Antibody mutations against a CopY family regulator

The target is a CopY family transcriptional regulator from Eubacteriales.

Target sequence: MGNNDNIKRLPDAELEIMKELWAAGEPLTRPQLEQRLARKSWTSTTLLALLARLESKGFVSRQKQGKGYLYAAAVTRQEYLPVESRSALGRMFGGSARNLVAALAETHALSDTDIDELAAYLEQLRRKG

Starting antibody Fv, numbered sequentially along each chain: VH: QVQLQQSGAELVKPGASVKLSCKASGYTFTIHSMYWVKQRPGQGLEWIGEISPGNGKTNFNEKFKSKATLTVDKSSSTAYMQLSSLTSEDSAVYYCTRALLMGYWGQGTLVTVSA VL: DIQMTQSPASLSVSVGETVTITCRASENIYNLLAWYQQKQGKSPQLLVYAADKLEDGVPSRFSGSGSGTQYSLKINSLQSEDFGSYYCQHYDEGTVTFGGGTKLEIK

Backbone model:
Amino acid sequence: MGNNDNIKRLPDAELEIMKELWAAGEPLTRPQLEQRLARKSWTSTTLLALLARLESKGFVSRQKQGKGYLYAAAVTRQEYLPVESRSALGRMFGGSARNLVAALAETHALSDTDIDELAAYLEQLRRKG
Amino acid sequence: QVQLQQSGAELVKPGASVKLSCKASGYTFTIHSMYWVKQRPGQGLEWIGEISPGNGKTNFNEKFKSKATLTVDKSSSTAYMQLSSLTSEDSAVYYCTRALLMGYWGQGTLVTVSA
Amino acid sequence: DIQMTQSPASLSVSVGETVTITCRASENIYNLLAWYQQKQGKSPQLLVYAADKLEDGVPSRFSGSGSGTQYSLKINSLQSEDFGSYYCQHYDEGTVTFGGGTKLEIK
Repeated sequence: MGNNDNIKRLPDAELEIMKELWAAGEPLTRPQLEQRLARKSWTSTTLLALLARLESKGFVSRQKQGKGYLYAAAVTRQEYLPVESRSALGRMFGGSARNLVAALAETHALSDTDIDELAAYLEQLRRKG
Repeated sequence: QVQLQQSGAELVKPGASVKLSCKASGYTFTIHSMYWVKQRPGQGLEWIGEISPGNGKTNFNEKFKSKATLTVDKSSSTAYMQLSSLTSEDSAVYYCTRALLMGYWGQGTLVTVSA
Repeated sequence: DIQMTQSPASLSVSVGETVTITCRASENIYNLLAWYQQKQGKSPQLLVYAADKLEDGVPSRFSGSGSGTQYSLKINSLQSEDFGSYYCQHYDEGTVTFGGGTKLEIK
């Protein structure tokens, strides 16, 4: 089993923190992370509890720096995205990618450009596979 | 499987020093701080301090700042604690545990300080 | 430094009883509190974090509550495997303080 099979889907609050760490692309102090998450109206203590949980799960690293700590993502966005994609597919579409694409097509959510890009990508996957 | 494997029991004389080890496996050693905890026989838990394995920086409970020295060897995924100027008050089980929420603990190392 | 006062120091109870263990902080700790179980001869295990959130795999008969300076761990319908010692812990960036512990013994 690969690393993606061992990565579990995160609760929404924890995922919001990961999104900010991925967007930063560099380690952040807790105050820097608080500032980025200010619109969530989380207290400093709520953020620390969520960071502690993410560290326990192996998603976040914490390193001492001066009097405080630096927090960094220990799981990359690319490593996590398949977990989130599989969860959505399973919950809403019974694991059927065809049903997902069909739903998008029926709502006109797929442009001709989208269809061309998807077709090209699928052909690439078939050659590899 | 996350494992923290500690070195064996130590019998040492007062005034000596001892160096305890904690070998980590099953996770990326450099992404989690390591805590050390003291437990005297029949007593509670005392936090000694922490080390950040990525940069070697430490933070101590003030009570232990002159007693304990924390280091790491990243190549062997091993954390160390040296206890100096030992007295009978240092006789205890010492645990390593992964920070911040201590979900994984070593098995403990018994240190006995005896003349 | 924050002091954690845990009570009672020991309890004798029977299987099936409900137990409450309390922990008082010397100042507001804003729910940055965890509970640990230590069975005799074993290392501690995390039960509760953030005052009221149950660690994965911990039976639902355990629950944490509290705010400010007063926190509690409740164990409903004790099982034989629940006997041992329990510790509260305040955690913050750079600071860890344990309560004095509670021994939970079979009556």

All structures and binding outcomes here are computed, not measured.

1. Problem: Heavy Ser33 hydrogen-bonds to the target's Arg62 backbone, and heavy Ala99 grazes its Glu55 and Arg62. How would leucine in place of Ser33 and glutamate in place of Ala99 affect predicted binding? Solution: Negatively, most likely, so the starting design remains the reference. No reliable pose emerges. Both side chains grow, possibly crowding the site, and glutamate may repel the target's Glu55.

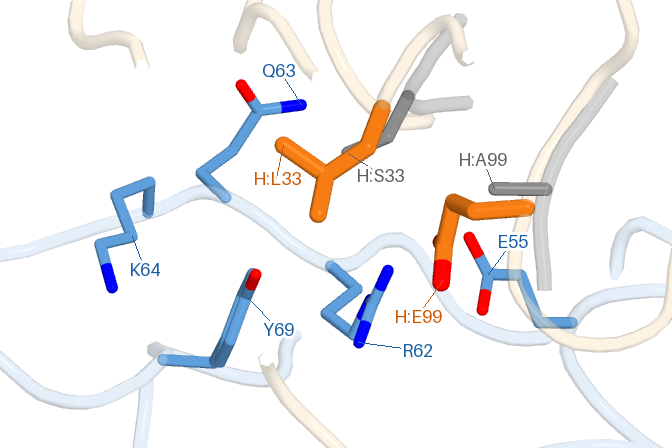
Heavy Leu33 and Glu99 overlaid on the reference pose near target Glu55 and Arg62, with old side chains gray, new ones orange and target residues blue. These views use one predicted model apiece and draw its polar contacts as dashes; the text counts only contacts that most of the models share.

2. Problem: Heavy Ser52 touches the target's Gln63 and hydrogen-bonds to its Lys64 backbone. Light Glu93 forms a salt bridge with target Arg30, hydrogen-bonds to Tyr71 and rests against Tyr69. Consider asparagine in place of Ser52 and leucine in place of Glu93. Does predicted binding rise, fall or hold? Solution: It falls, and the candidate cannot be placed confidently. Leucine lacks glutamate's charge and hydrogen bonding, though either mutation could be responsible.

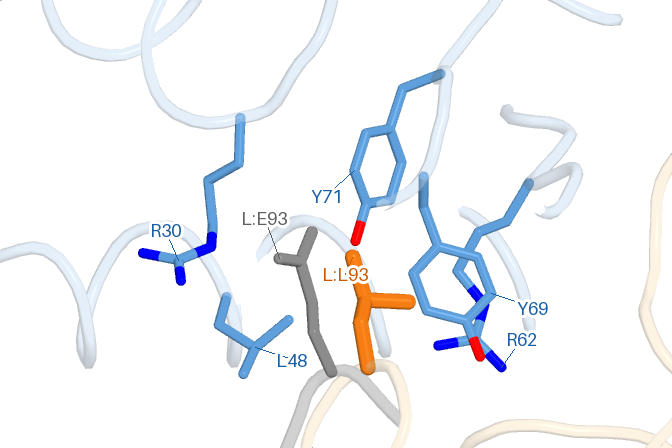
Light Leu93 overlaid on the reference pose near target Arg30, Tyr69 and Tyr71.

3. Problem: Heavy Ser33 bonds to the target's Arg62 backbone, and light Glu93 pairs with its Arg30. Explain briefly how asparagine in place of Ser33 and isoleucine in place of Glu93 change predicted binding. Solution: They erode it, leaving the pose uncertain. A hydrophobic residue at light 93 again accompanies a loss, suggesting that the acid matters.

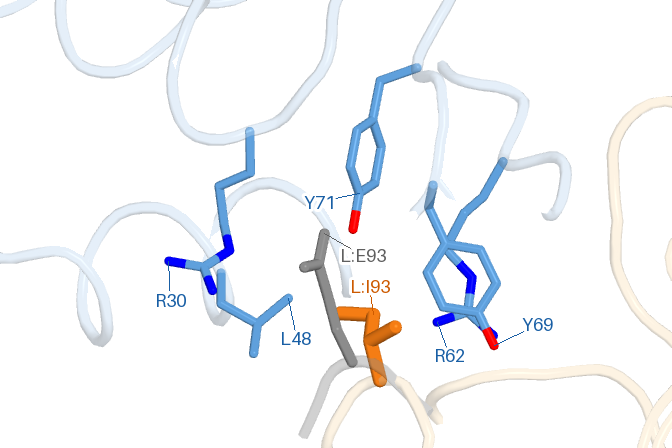
Light Ile93 overlaid on the reference pose near target Arg30, Tyr69 and Tyr71.

4. Problem: Heavy Leu100 lies against the target's Ala52 and Arg62, and light Leu32 against its Thr45 and Leu48. Is phenylalanine in place of Leu100, with tryptophan in place of Leu32, a predicted upgrade? Solution: No, it is a downgrade, with no dependable pose. Aromatic rings may be too bulky against this helical face.

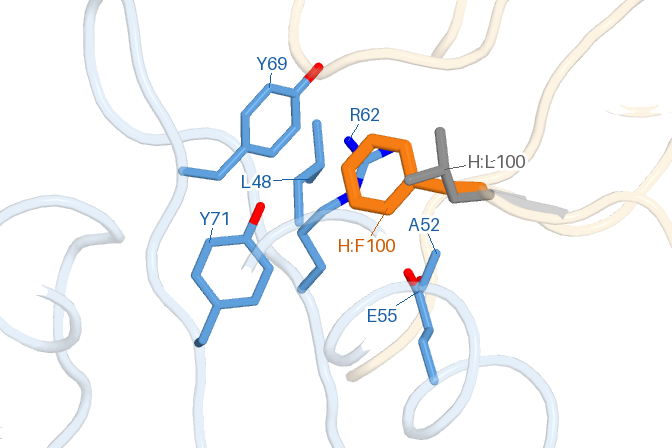
Heavy Phe100 overlaid on the reference pose near target Leu48, Ala52 and Arg62.

5. Problem: Heavy Glu50 forms a salt bridge with the target's Arg62 and hydrogen-bonds to its Tyr69, while light Asp92 skims its Leu48. Would methionine in place of each tend to improve or spoil predicted binding? Solution: It tends to spoil it, and no convincing pose results. Losing the charged partner of Arg62 is a plausible cause, although both acids go together.

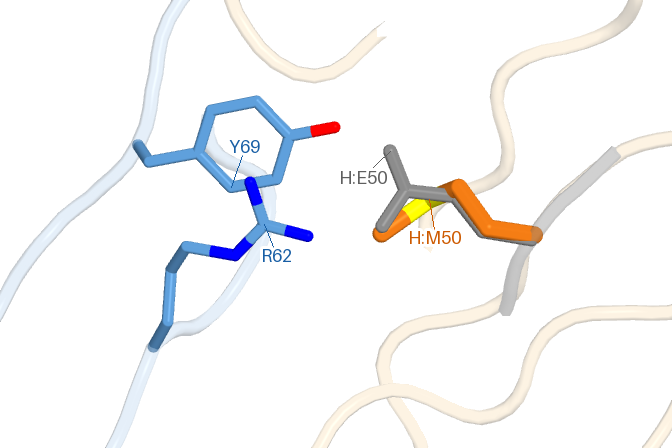
Heavy Met50 overlaid on the reference pose near target Arg62 and Tyr69.

6. Problem: Heavy Ile31 touches the target's Ser61 and Ala74, and heavy Lys57 lies against its Lys64. How would you describe the predicted impact of histidine in place of Ile31 and glutamate in place of Lys57? Solution: Strongly positive, making this candidate the reference. His31 keeps those contacts and adds a backbone hydrogen bond to target Arg62. Glu57 forms a salt bridge with target Lys64, touches Gln65 and hydrogen-bonds to the Gly66 backbone. Replacing repulsion with attraction probably helps, but neither mutation is tested alone.

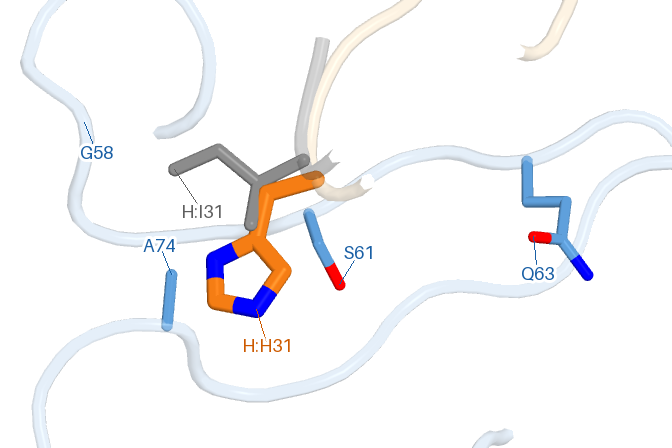
Histidine in place of heavy Ile31, near target Ser61 and Ala74.

7. Problem: Heavy His32 contacts the target's Glu55, and light Tyr30 its Thr45. Consider phenylalanine in place of His32 and aspartate in place of Tyr30. Do they raise, lower or preserve predicted binding? Solution: They raise it, and both join the reference. Phe32 keeps target Glu55 and reaches Gly58, while Asp30 still touches Thr45. Heavy His31 loses target Ala74. The larger ring may cover the end of the helix better, though aspartate could also contribute.

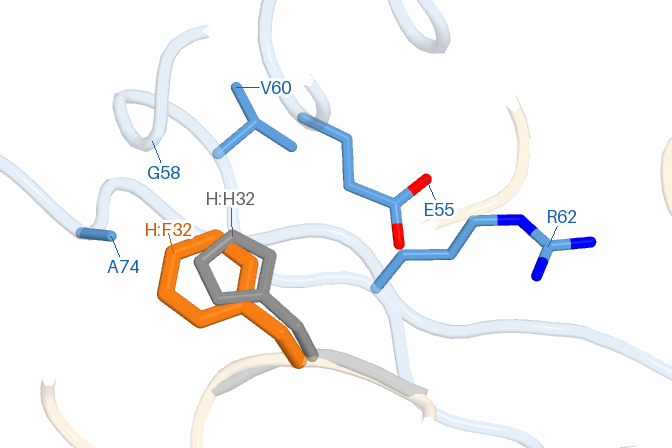
Phenylalanine in place of heavy His32, near target Glu55 and Gly58.

8. Problem: Heavy Ser52 and Arg98 hydrogen-bond to the target's backbone at Lys64 and Ser56, respectively. What do aspartate in place of Ser52 and tyrosine in place of Arg98 do to predicted binding? Solution: They erode it severely, and no trustworthy pose remains. Each may disrupt a backbone bond that depends on the original side chain's length and shape.

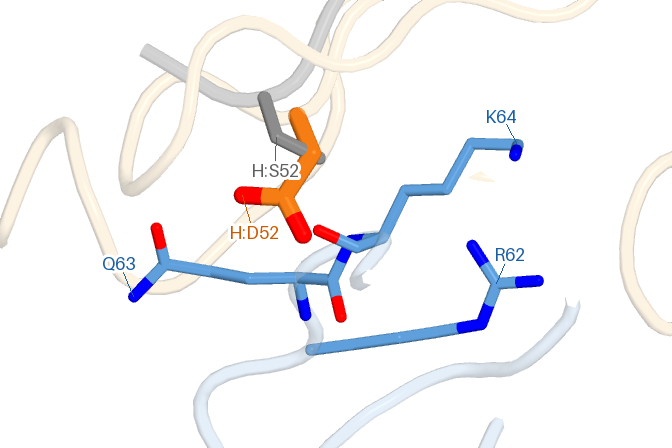
Heavy Asp52 overlaid on the reference pose near target Arg62, Gln63 and Lys64.

9. Problem: Heavy Ser33 bonds to the target's Arg62 backbone, heavy Ala99 now rests on its Glu55, and light Gly94 grazes its Arg62 and Tyr69. Are asparagine in place of Ser33, glycine in place of Ala99 and aspartate in place of Gly94 together a predicted upgrade? Solution: Yes, and all three enter the reference. Asp94 settles against target Tyr69 and heavy Leu101 gains target Ser56, but Asn33 and Gly99 make only faint contact and some light-chain packing disappears. The contacts do not clearly explain the gain. Asn33 is tolerated here, which casts more suspicion on Ile93 in candidate 3.

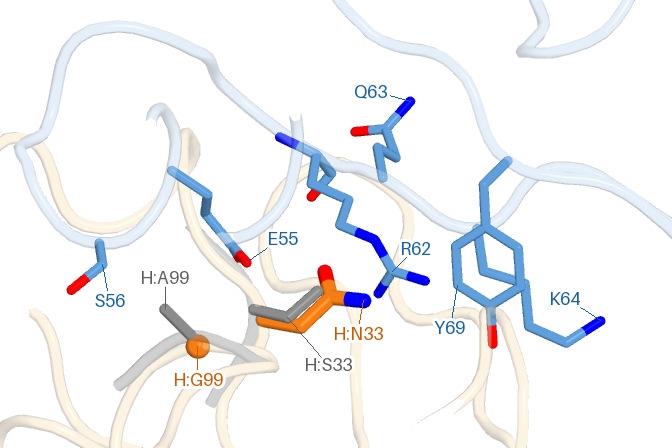
Heavy Asn33 and Gly99 near target Glu55, Arg62 and Tyr69.

10. Problem: Heavy His31 touches the target's Ser61 and, once again, Ala74. Light Leu32 meets target Thr45 and Ala49, and light Asp94 meets Tyr69. Would isoleucine in place of His31, alanine in place of Leu32 and glycine in place of Asp94 improve or spoil predicted binding? Solution: They tend to spoil it. Ile31 loses target Ala74, while Ala32 and Gly94 scarcely reach the target, so thinner packing may be responsible. The backbone bond to target Arg62 survives, showing that it does not require histidine.

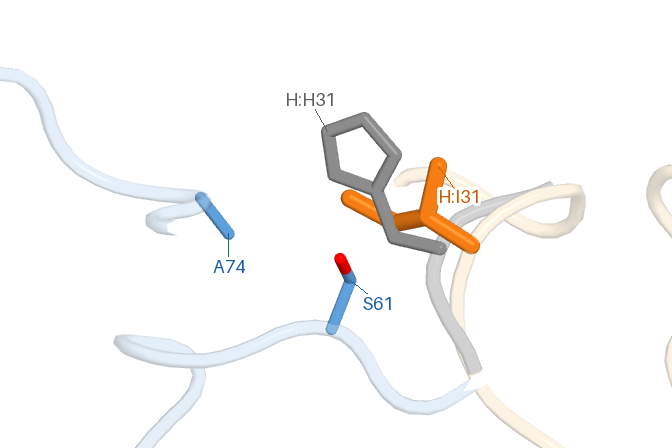
Isoleucine in place of heavy His31, near target Ser61 and Ala74.

11. Problem: Light Asp56 forms a salt bridge with the target's Arg53, and light Asp92 skims its Leu48 and Arg62. What is the predicted impact of serine in place of Asp56 and glutamine in place of Asp92? Solution: Negative, most likely. Ser56 only brushes target Arg53, and Gln92 stays peripheral. The lost salt bridge is the simplest explanation, though both mutations remove negative charge near arginines.

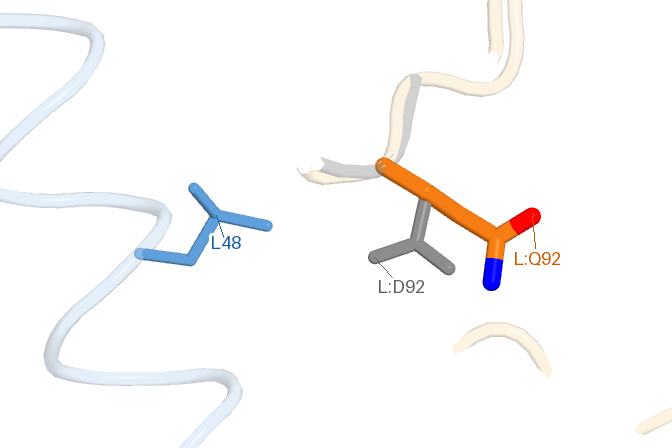
Glutamine in place of light Asp92, near target Leu48.

12. Problem: Heavy Ser52 bonds to the target's Lys64 backbone, and heavy Tyr104 grazes its Ser56. Consider valine in place of Ser52 and tryptophan in place of Tyr104. Which way does predicted binding move? Solution: Down. Val52 touches target Gln63 and Lys64 but loses the hydrogen bond, and Trp104 adds little. Heavy His31 also loses its bond to target Arg62, suggesting that a branched side chain at heavy 52 disturbs neighboring loops.

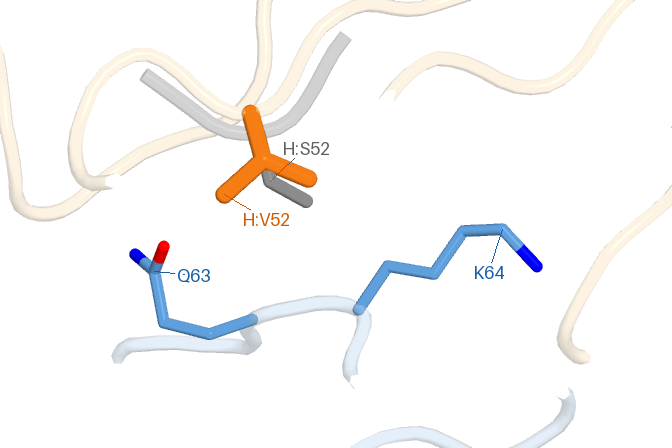
Valine in place of heavy Ser52, near target Gln63 and Lys64.

13. Problem: Heavy Leu100 lies against the target's Arg62 and bonds through its own backbone to target Glu55. Light Asp30 touches target Thr45, and light Tyr91 skims Ala52. Explain briefly how isoleucine in place of Leu100, leucine in place of Asp30 and asparagine in place of Tyr91 change predicted binding. Solution: They weaken it greatly, leaving the pose unresolved. Heavy 100 may need leucine's shape, but any of the three could be responsible.

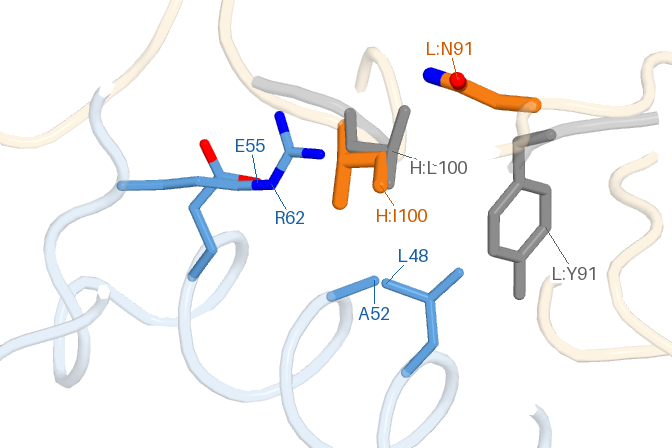
Heavy Ile100 and light Asn91 overlaid on the reference pose near target Ala52, Glu55 and Arg62.

14. Problem: Heavy Ser52 bonds to the target's Lys64 backbone, heavy Thr58 grazes that lysine, and heavy Leu101 covers target Ala52 and Ser56. Are threonine in place of Ser52, serine in place of Thr58 and aspartate in place of Leu101 a predicted upgrade? Solution: No, they are a large downgrade. Thr52 keeps the bond, Ser58 stays marginal, and Asp101 trades target Ser56 for a salt bridge with Arg53. Burying a charge beside target Ala52 may cost more than the bridge returns. As with Val52, heavy His31 loses its bond to target Arg62, so branching may also matter.

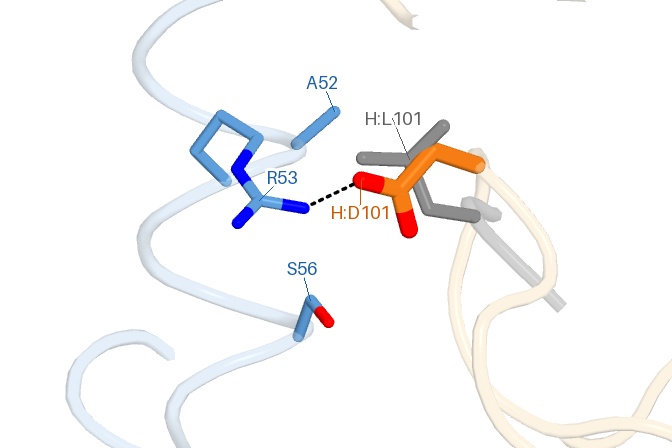
Aspartate in place of heavy Leu101, near target Ala52, Arg53 and Ser56.

The best design is candidate 9, predicted to bind far better than the start, with a confidently modelled interface. It carries heavy His31, Phe32, Asn33, Glu57 and Gly99, plus light Asp30 and Asp94.

Final sequence: VH: QVQLQQSGAELVKPGASVKLSCKASGYTFTHFNMYWVKQRPGQGLEWIGEISPGNGETNFNEKFKSKATLTVDKSSSTAYMQLSSLTSEDSAVYYCTRGLLMGYWGQGTLVTVSA VL: DIQMTQSPASLSVSVGETVTITCRASENIDNLLAWYQQKQGKSPQLLVYAADKLEDGVPSRFSGSGSGTQYSLKINSLQSEDFGSYYCQHYDEDTVTFGGGTKLEIK

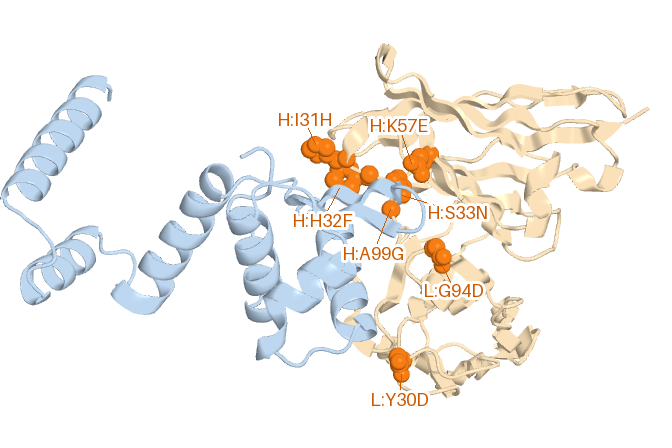
The final complex, with the target pale blue, the binder pale orange and side chains that differ from the start as orange spheres.

The predictions favor acids facing the target's basic residues: heavy Glu50 at Arg62, light Glu93 at Arg30, and light Glu55 and Asp56 at Arg53. Heavy Glu57 suits the area around target Lys64, though its salt bridge is absent from the final model. Along the target's strand, they favor backbone hydrogen bonds from heavy His31, Asn55 and a small Ser52, with light Asp94 against nearby Tyr69. The target's helix suits leucines at heavy 100, heavy 101 and light 32, with heavy Phe32 and Arg98 at its end.

Because mutations always come in groups, individual preferences remain inferences. The predictions discourage removing those acids, enlarging heavy Ser52, replacing the leucines with aromatic rings, or putting a charge at heavy 101, even when it gains a salt bridge.